Mutating a nanobody against a Nonomuraea methyltransferase

The target is a class I SAM-dependent methyltransferase from Nonomuraea.

Target sequence: LALHYVDDLDAVLAACRHCLSPGGRLLITVVHPVITSHEAHQSTEQARTDWVVDDYFHPGTRQRDWLGNTVTWHHRTIEDYVTALARAQFAITALRECPPRPDRFNGDMAALARRQRVPLFLLLAGSRA

Starting nanobody, numbered sequentially along the chain: QVQLQESGGGSVQAGGSLRLSCVASGSIDDILLMDWYRQAPGKQRELVAGIDILGFTVYGDFVKGRFTISRDNAKNTVYLQMDSLKPEDTAVYYCAAGPLTYDGRLVKYWGHGTQVTVSS

Backbone model:
């Protein structure tokens, strides 16, 4: 589930719970809140050298330009995701911040080092109570 | 549907430079990562470079600093600047696009390719 595109998180999680038996499992993956927090507009030919975290505790939509289109993500903190799962009566069974895997960088050690500085994804697993 | 159109290929002497361009059009809602691949005759396609919506890049180990991937969002374009070209860089170069994933690269769309020929 790509929940960082979803505006009404509680409604989606309630629907997921309704479709599961007790003990049923839910796995969600979102772009990490560290990434979604800052609404940066970048028109650049160069790779990034750092990442700015800003407005972290202000949930809501964030927009980014990409190849002539606007991509909209919904920023939520890690606590927001955890609390929403609890409100939907899921018990969290795992939380992973998915560090980069070196074998996926095709020998580009500079790119790997940069990806090790900033988490890209948050994964949450839960079970229906 | 997404359409990927490459340009900028051609013939060049060893040591020369080329700049490849890839223009993306269509419904690109789930394209957050753009790659360049290459394929020489009789060989498998191999990743040359990639860039994502966040500006993070990756390069094939054979690139060794000779190529630079970049983007211009205003022009819907991703570039591959290829410097210090060698005869072994001769290949068809493909633009590729797909979603941002936490595990690996998933290509959903391919361009038709552009020929790069480097003579010794």
């Amino acid at each position: 589930l790509a929940l960082h595109y979803v505006d009404d998180l509680d409604a989606v999680l309630a629907a997921c719970r309704h479709c599961l038996s007790p003990g049923g499992r839910l796995l969600i993956t979102v772009v990490h809140p560290v990434i979604t927090s800052h609404e940066a507009h970048q028109s650049t030919e160069q790779a990034r050298t750092d990442w700015v975290v800003d407005d972290y505790f202000h949930p809501g939509t964030r927009q980014r330009d990409w190849l002539g289109n606007t991509v909209t993500w919904h920023h939520r903190t890690i606590e927001d995701y955890v609390t929403a799962l609890a409100r939907a009566q899921f018990a969290i069974t795992a939380l992973r911040e998915c560090p980069p895997r070196p074998d996926r960088f095709n020998g580009d050690m500079a790119a790997l080092a940069r990806r090790q500085r900033v988490p890209l994804f948050l994964l949450l697993a839960g079970s229906r109570a | 549907q997404v359409q990927l159109q490459e340009s900028g290929g051609g013939s060049v002497q060893a040591g020369g430079s080329l700049r490849l361009s890839c223009v993306a059009s269509g419904s690109i809602d789930d394209i957050l990562l753009m790659d360049w691949y290459r394929q020489a005759p009789g060989k498998q396609r191999e990743l040359v470079a990639g860039i994502d919506i966040l500006g993070f890049t990756v390069y094939g180990d054979f690139v060794k600093g000779r190529f630079t991937i970049s983007r211009d969002n205003a022009k819907n374009t991703v570039y591959l600047q290829m410097d210090s070209l060698k005869p072994e860089d001769t290949a068809v170069y493909y633009c590729a696009a797909g979603p941002l994933t936490y595990d690996g690269r998933l290509v959903k769309y391919w361009g038709h390719g552009t020929q790069v020929t480097v003579s010794s």

All structures and mutation effects described here come from computation, not from experiment.

The first candidate, Ile53Lys + Tyr102Leu, is expected to be a much weaker binder than the starting design, our initial reference. Binder Ile53 in CDR2 normally rests against target Arg64, Trp66, Val71 and Trp73, while Tyr102 in CDR3 meets target Cys98, Phe121 and Leu123. The mutant cannot be placed reliably. A positive charge in a largely hydrophobic patch is a plausible cause, though either mutation could contribute.

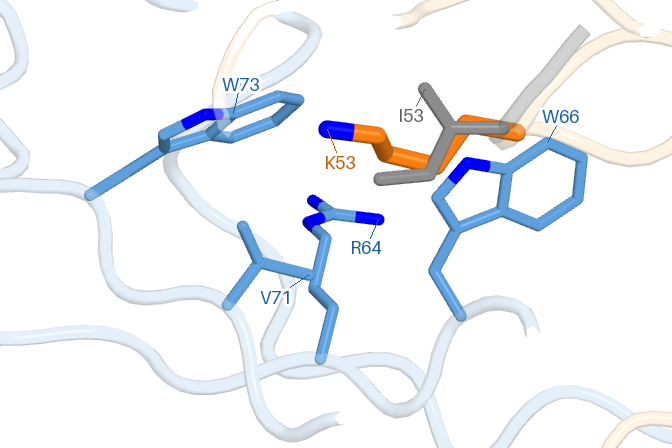
Ile53Lys, with the old side chain in gray, the new one in orange, and target Arg64, Trp66, Val71 and Trp73 in blue. Each close-up shows one of several predicted models, with close polar atoms joined by dashes; the discussion ignores those that don't recur across predictions.

Thr101Ile is expected to leave affinity about the same. Both side chains only graze target Phe121, so making this CDR3 residue more hydrophobic adds no real contact.

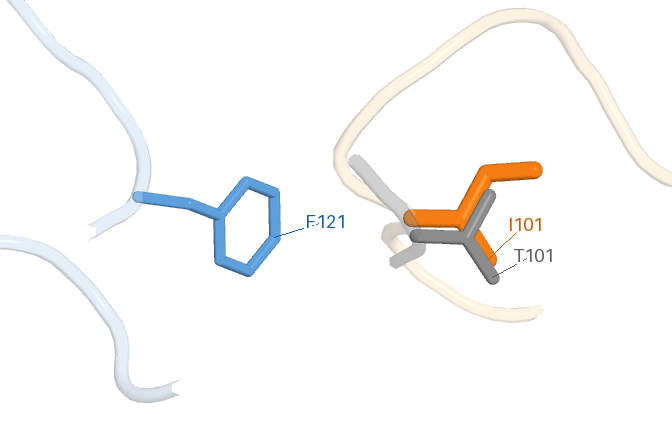
Thr101Ile beside target Phe121.

With Ile51His + Tyr59Asp, expected affinity again holds steady. In CDR2, His51 moves into contact with target Trp66, while Asp59 keeps a backbone hydrogen bond to target Asp108 but brings a like charge close to it. Hydrogen bonds to target Arg114 and Asn106 disappear, so gains and losses may cancel.

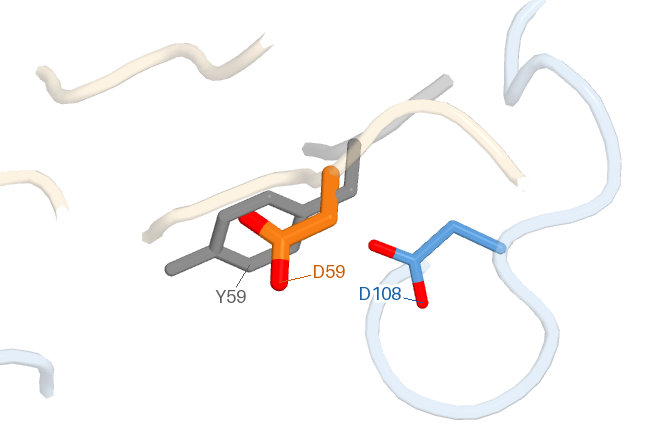
Tyr59Asp beside target Asp108.

Met34Trp + Tyr59Asn is expected to reduce affinity. The binder's CDR1 methionine touches target Trp66 and Leu67, whereas the bulkier tryptophan keeps only Leu67. Asn59 retains the backbone bond to target Asp108 but loses the tyrosine's packing. Either loss could matter.

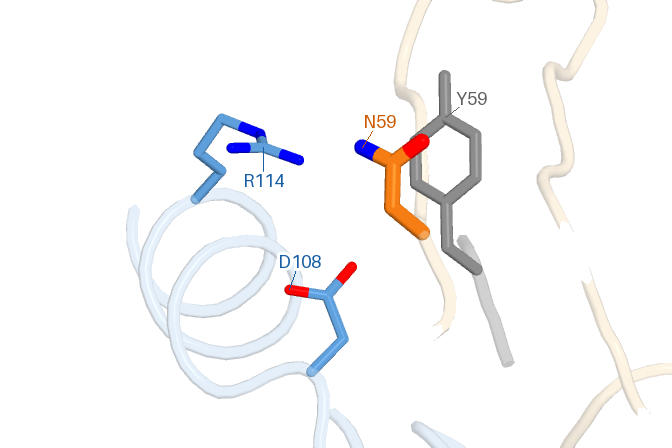
Tyr59Asn with target Asp108 and Arg114.

Ile28Leu + Leu54Gln + Val58Tyr + Tyr59Arg is expected to be a weaker binder. Tyr58 gains a hydrogen bond to target Arg115 and Arg59 a salt bridge to target Asp108, but Leu28 loses target Leu67, Gln54 loses target Leu120, and hydrogen bonds break elsewhere. The attractive new pairs apparently fail to cover those costs.

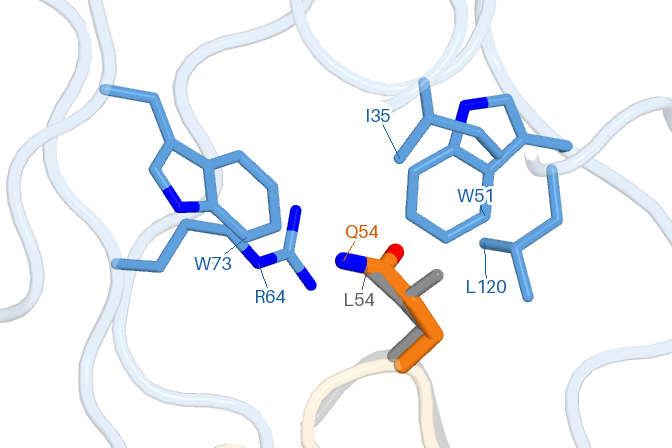
Leu54Gln among target Ile35, Trp51, Arg64, Trp73 and Leu120.

On its own, Ile53Ser is expected to reduce affinity sharply. No dependable bound structure emerges. Small, polar serine probably cannot fill the space against target Trp66, Val71 and Trp73, which suggests that the binder's isoleucine is a hydrophobic anchor.

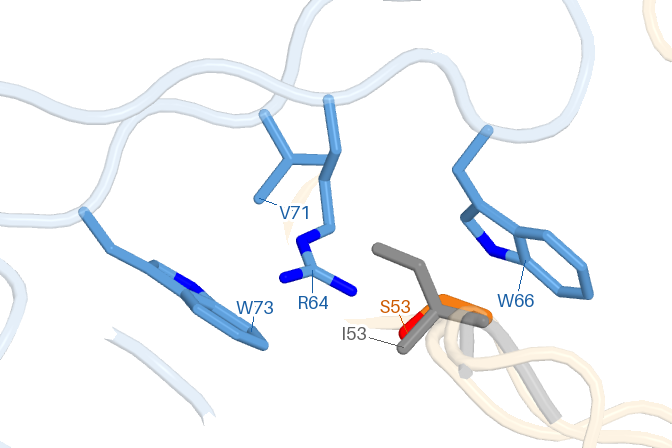
Ile53Ser with target Arg64, Trp66, Val71 and Trp73.

Leu54Asn + Thr101Arg is expected to bind about as well as the reference, still the starting design. Asn54 keeps target Trp51 and trades its other packing for a hydrogen bond to target Arg64. Binder Phe56 picks up target Ile35 and Leu120, perhaps compensating, while the new arginine merely brushes target Phe121.

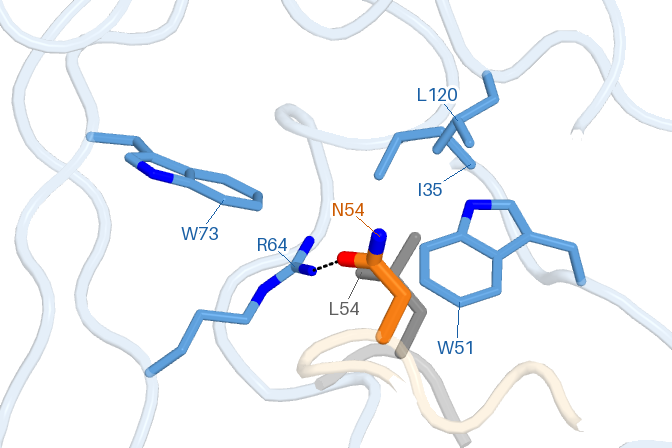
Leu54Asn among target Ile35, Trp51, Arg64, Trp73 and Leu120.

Phe56Glu + Val58Leu is expected to enhance affinity and becomes the reference. Where the binder's phenylalanine lay against target Arg114 and Arg115, glutamate forms a salt bridge with Arg114, a natural match for this positively charged helix. The longer Leu58 keeps target Phe105 and also reaches Asp108. This comparison cannot divide the credit between them.

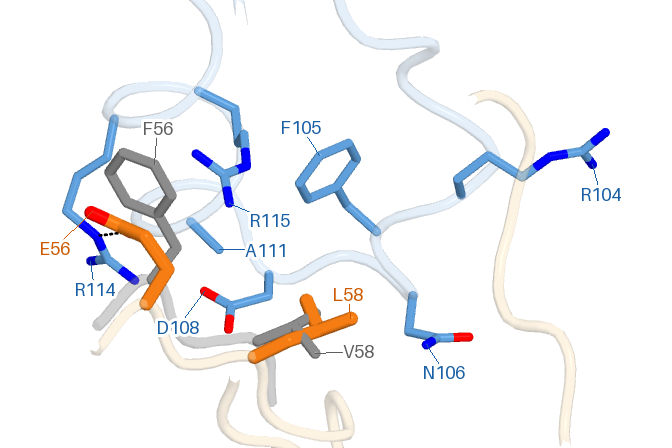
Phe56Glu + Val58Leu with target Phe105, Asp108, Arg114 and Arg115.

From there, Glu56Ser + Leu58Val is expected to give a weaker binder. Ser56 has no lasting contact with the target, and Val58 shifts from target Phe105 toward Ala111 while keeping Asp108. The missing salt bridge is a likely explanation, although it is not tested alone.

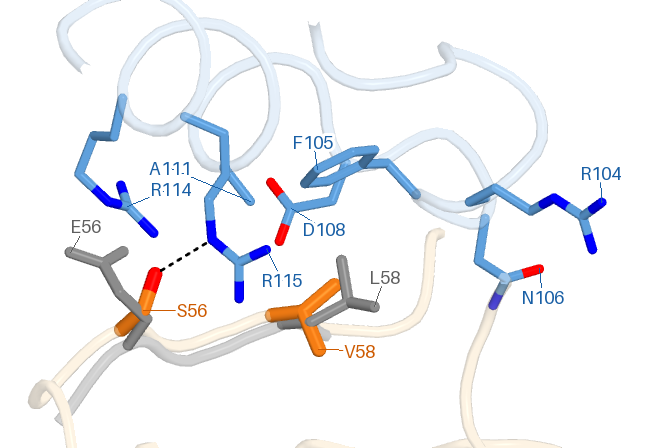
Glu56Ser + Leu58Val with target Phe105, Asp108, Ala111, Arg114 and Arg115.

Leu33Gly + Asp52Asn + Thr57Ala + Tyr102Gly is expected to reduce affinity greatly. Neutral Asn52 gives up a salt bridge to target Arg115, and Gly102 has no ring to lay against target Cys98 and Phe121. Ala57 preserves the backbone bond to target Arg114. The glycines may also loosen their loops.

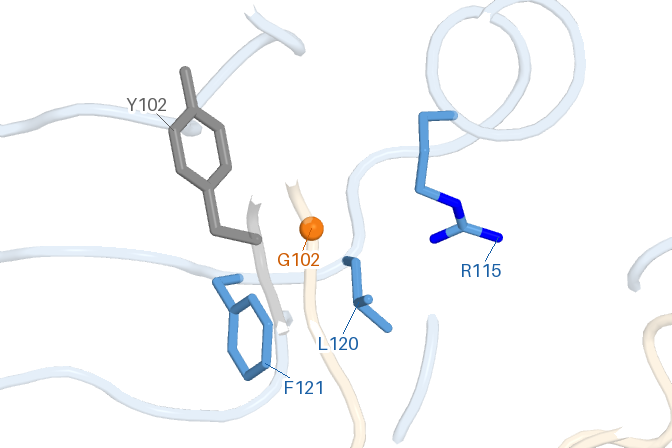
Tyr102Gly near target Arg115, Leu120 and Phe121, with the old binder laid onto the new pose.

For Ile28His, no appreciable change in affinity is expected. This CDR1 position lets go of target Asn69, while binder Leu54 regains target Leu120. The Asn69 contact seems dispensable or easily offset.

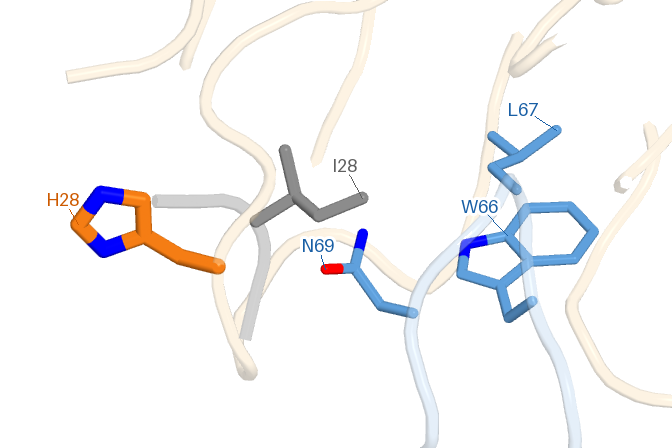
Ile28His near target Trp66, Leu67 and Asn69.

The candidate Leu54Phe + Leu100Phe is expected to be a weaker binder. Phe54 gains target Val31 and Leu120 but loses Trp51, and Phe100 moves from target Phe121 to Leu120. Binder Leu32 also loses target Val71. The larger rings appear to rearrange the hydrophobic packing without improving it.

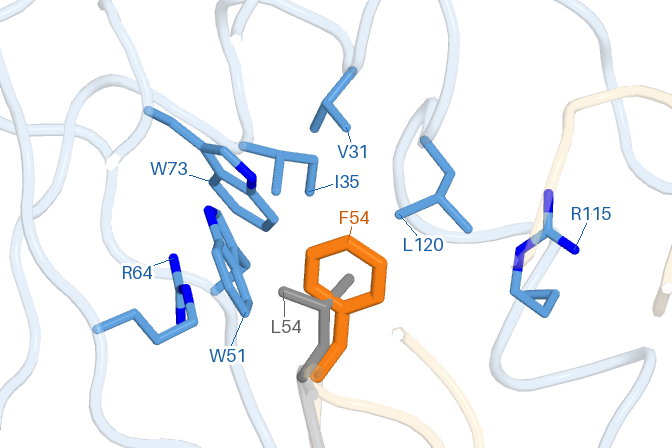
Leu54Phe among target Val31, Ile35, Trp51, Trp73 and Leu120.

Leu32Ile + Asp52Lys + Tyr59Thr + Leu100Asn is expected to reduce affinity severely. Its placement is too uncertain to reveal new contacts. In the reference, Asp52 pairs with target Arg115 and Leu100 leans on target Phe121, so the charge reversal and the loss of a hydrophobic side chain are both suspects.

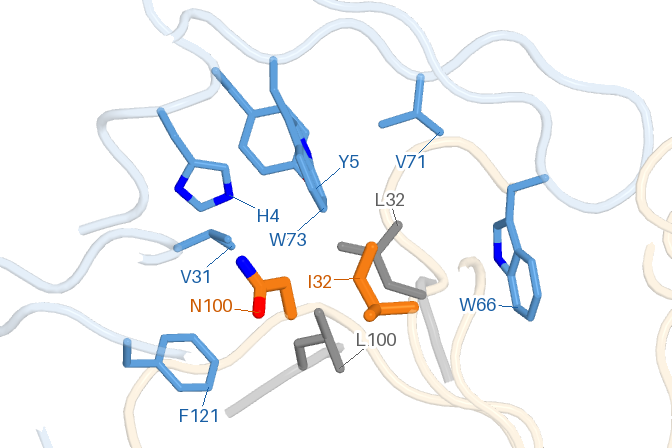
Leu32Ile + Leu100Asn laid onto the earlier pose, near target Trp66, Val71, Trp73 and Phe121.

Ile31His is expected to make a stronger binder and is carried into the reference. Either residue at this CDR1 position forms the same backbone hydrogen bond to target Trp66, so its own contacts do not explain the gain. The effect may be indirect, since neighboring binder Leu32 now settles against target Trp66 and Trp73.

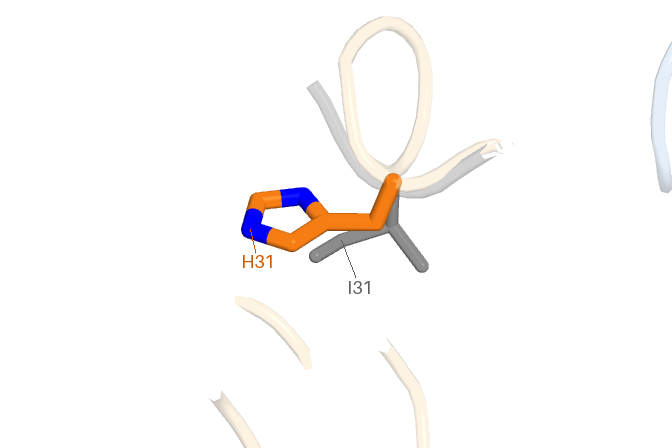
Ile31His, with no target residue close enough to be drawn.

Leu33Thr + Met34Ile + Thr101Glu + Gly104Arg is expected to enhance affinity further, and all four mutations join the reference. In CDR1, Thr33 and Ile34 keep their predecessors' contacts. In CDR3, where threonine hardly reached the target, Glu101 forms a salt bridge with target Arg115, makes a backbone hydrogen bond to target Arg104, and nestles against Phe105, Leu120 and Phe121. The binder's new Arg104 also bonds to the backbone of the target's Arg104. Glutamate offers a charge match that isoleucine and arginine at 101 could not, but its share of the gain is not isolated.

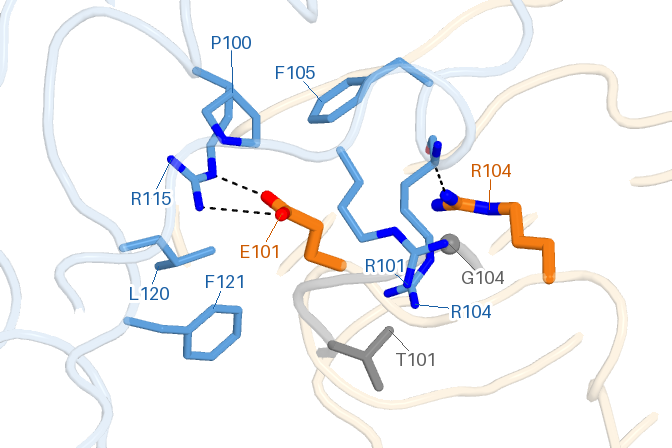
Thr101Glu + Gly104Arg near target Arg104, Phe105, Arg115, Leu120 and Phe121, with the old binder laid onto the new pose.

Asp52Val + Leu54Phe + Tyr59Thr + Tyr102Arg is expected to be a far weaker binder. There is no trustworthy complex to explain why. Phenylalanine may disturb the fit of Leu54 against target Ile35, Trp51 and Trp73, and a more positive binder may suit this arginine-rich site poorly.

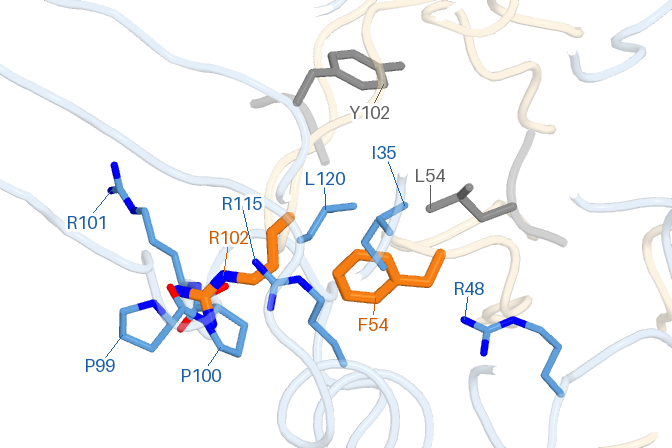
Leu54Phe + Tyr102Arg laid onto the earlier pose, near target Ile35, Arg48, Arg101, Arg115 and Leu120.

Leu58Val alone is expected to leave affinity essentially unchanged, so the reference keeps leucine. Valine still touches target Phe105 and Asp108 and adds Ala111. That tolerance points to Glu56 as the main source of the earlier paired gain, though the surrounding sequence has since changed.

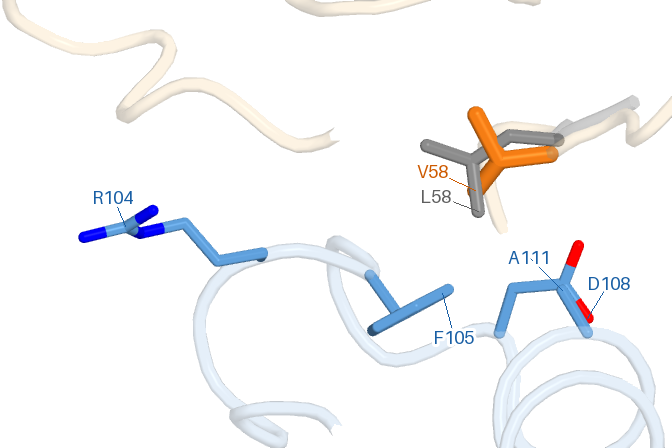
Leu58Val with target Arg104, Phe105, Asp108 and Ala111.

Thr33Pro is expected to reduce affinity drastically. Binder Thr33 only skims target Trp66, yet the mutant finds no convincing bound position. Proline restricts the backbone and lacks an amide hydrogen, so it may distort the stretch that positions binder residues 31, 32 and 34.

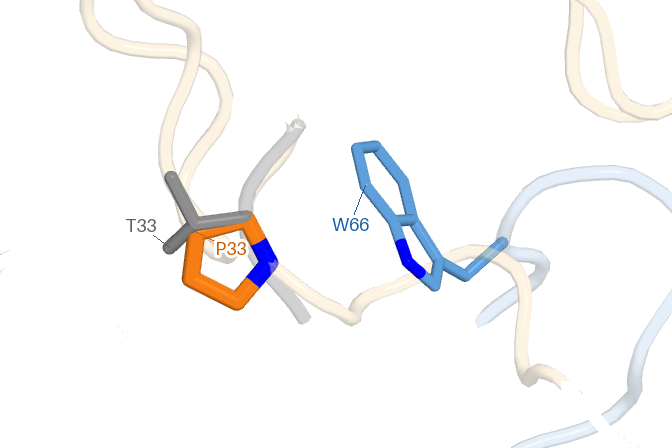
Thr33Pro laid onto the earlier pose, beside target Trp66.

The best design overall carries Ile31His + Leu33Thr + Met34Ile + Phe56Glu + Val58Leu + Thr101Glu + Gly104Arg. It is expected to be a much stronger binder than the start, and its interface is predicted with confidence.

Final sequence: QVQLQESGGGSVQAGGSLRLSCVASGSIDDHLTIDWYRQAPGKQRELVAGIDILGETLYGDFVKGRFTISRDNAKNTVYLQMDSLKPEDTAVYYCAAGPLEYDRRLVKYWGHGTQVTVSS

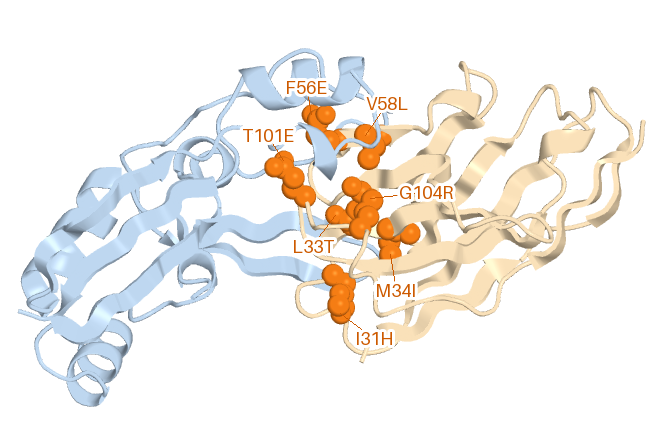
The final complex, with the target in pale blue, the binder in pale orange and the mutated side chains as orange spheres.

The predictions favor a binder that covers the hydrophobic surface around target Trp66 and offers acidic side chains to target Arg114 and Arg115. On the hydrophobic side, binder Ile53 is the clearest anchor, supported by Leu32, methionine or isoleucine at 34, and leucines at 54 and 100, with histidine preferred over isoleucine at 31. Framework Arg71, Asn73 and Asn76 also grip the target around Trp66 and Leu67. On the charged side, the favored combination has glutamates at binder positions 56 and 101, leucine or valine at 58, arginine at 104, and backbone hydrogen bonds from 57 and 59.

The clearest things to avoid are serine at binder position 53 and proline at 33. With less certainty, because these came with other mutations, the predictions also disfavor lysine at 52 or 53, serine at 56, glycine at 102, and bulky aromatic rings at 34, 54 and 100.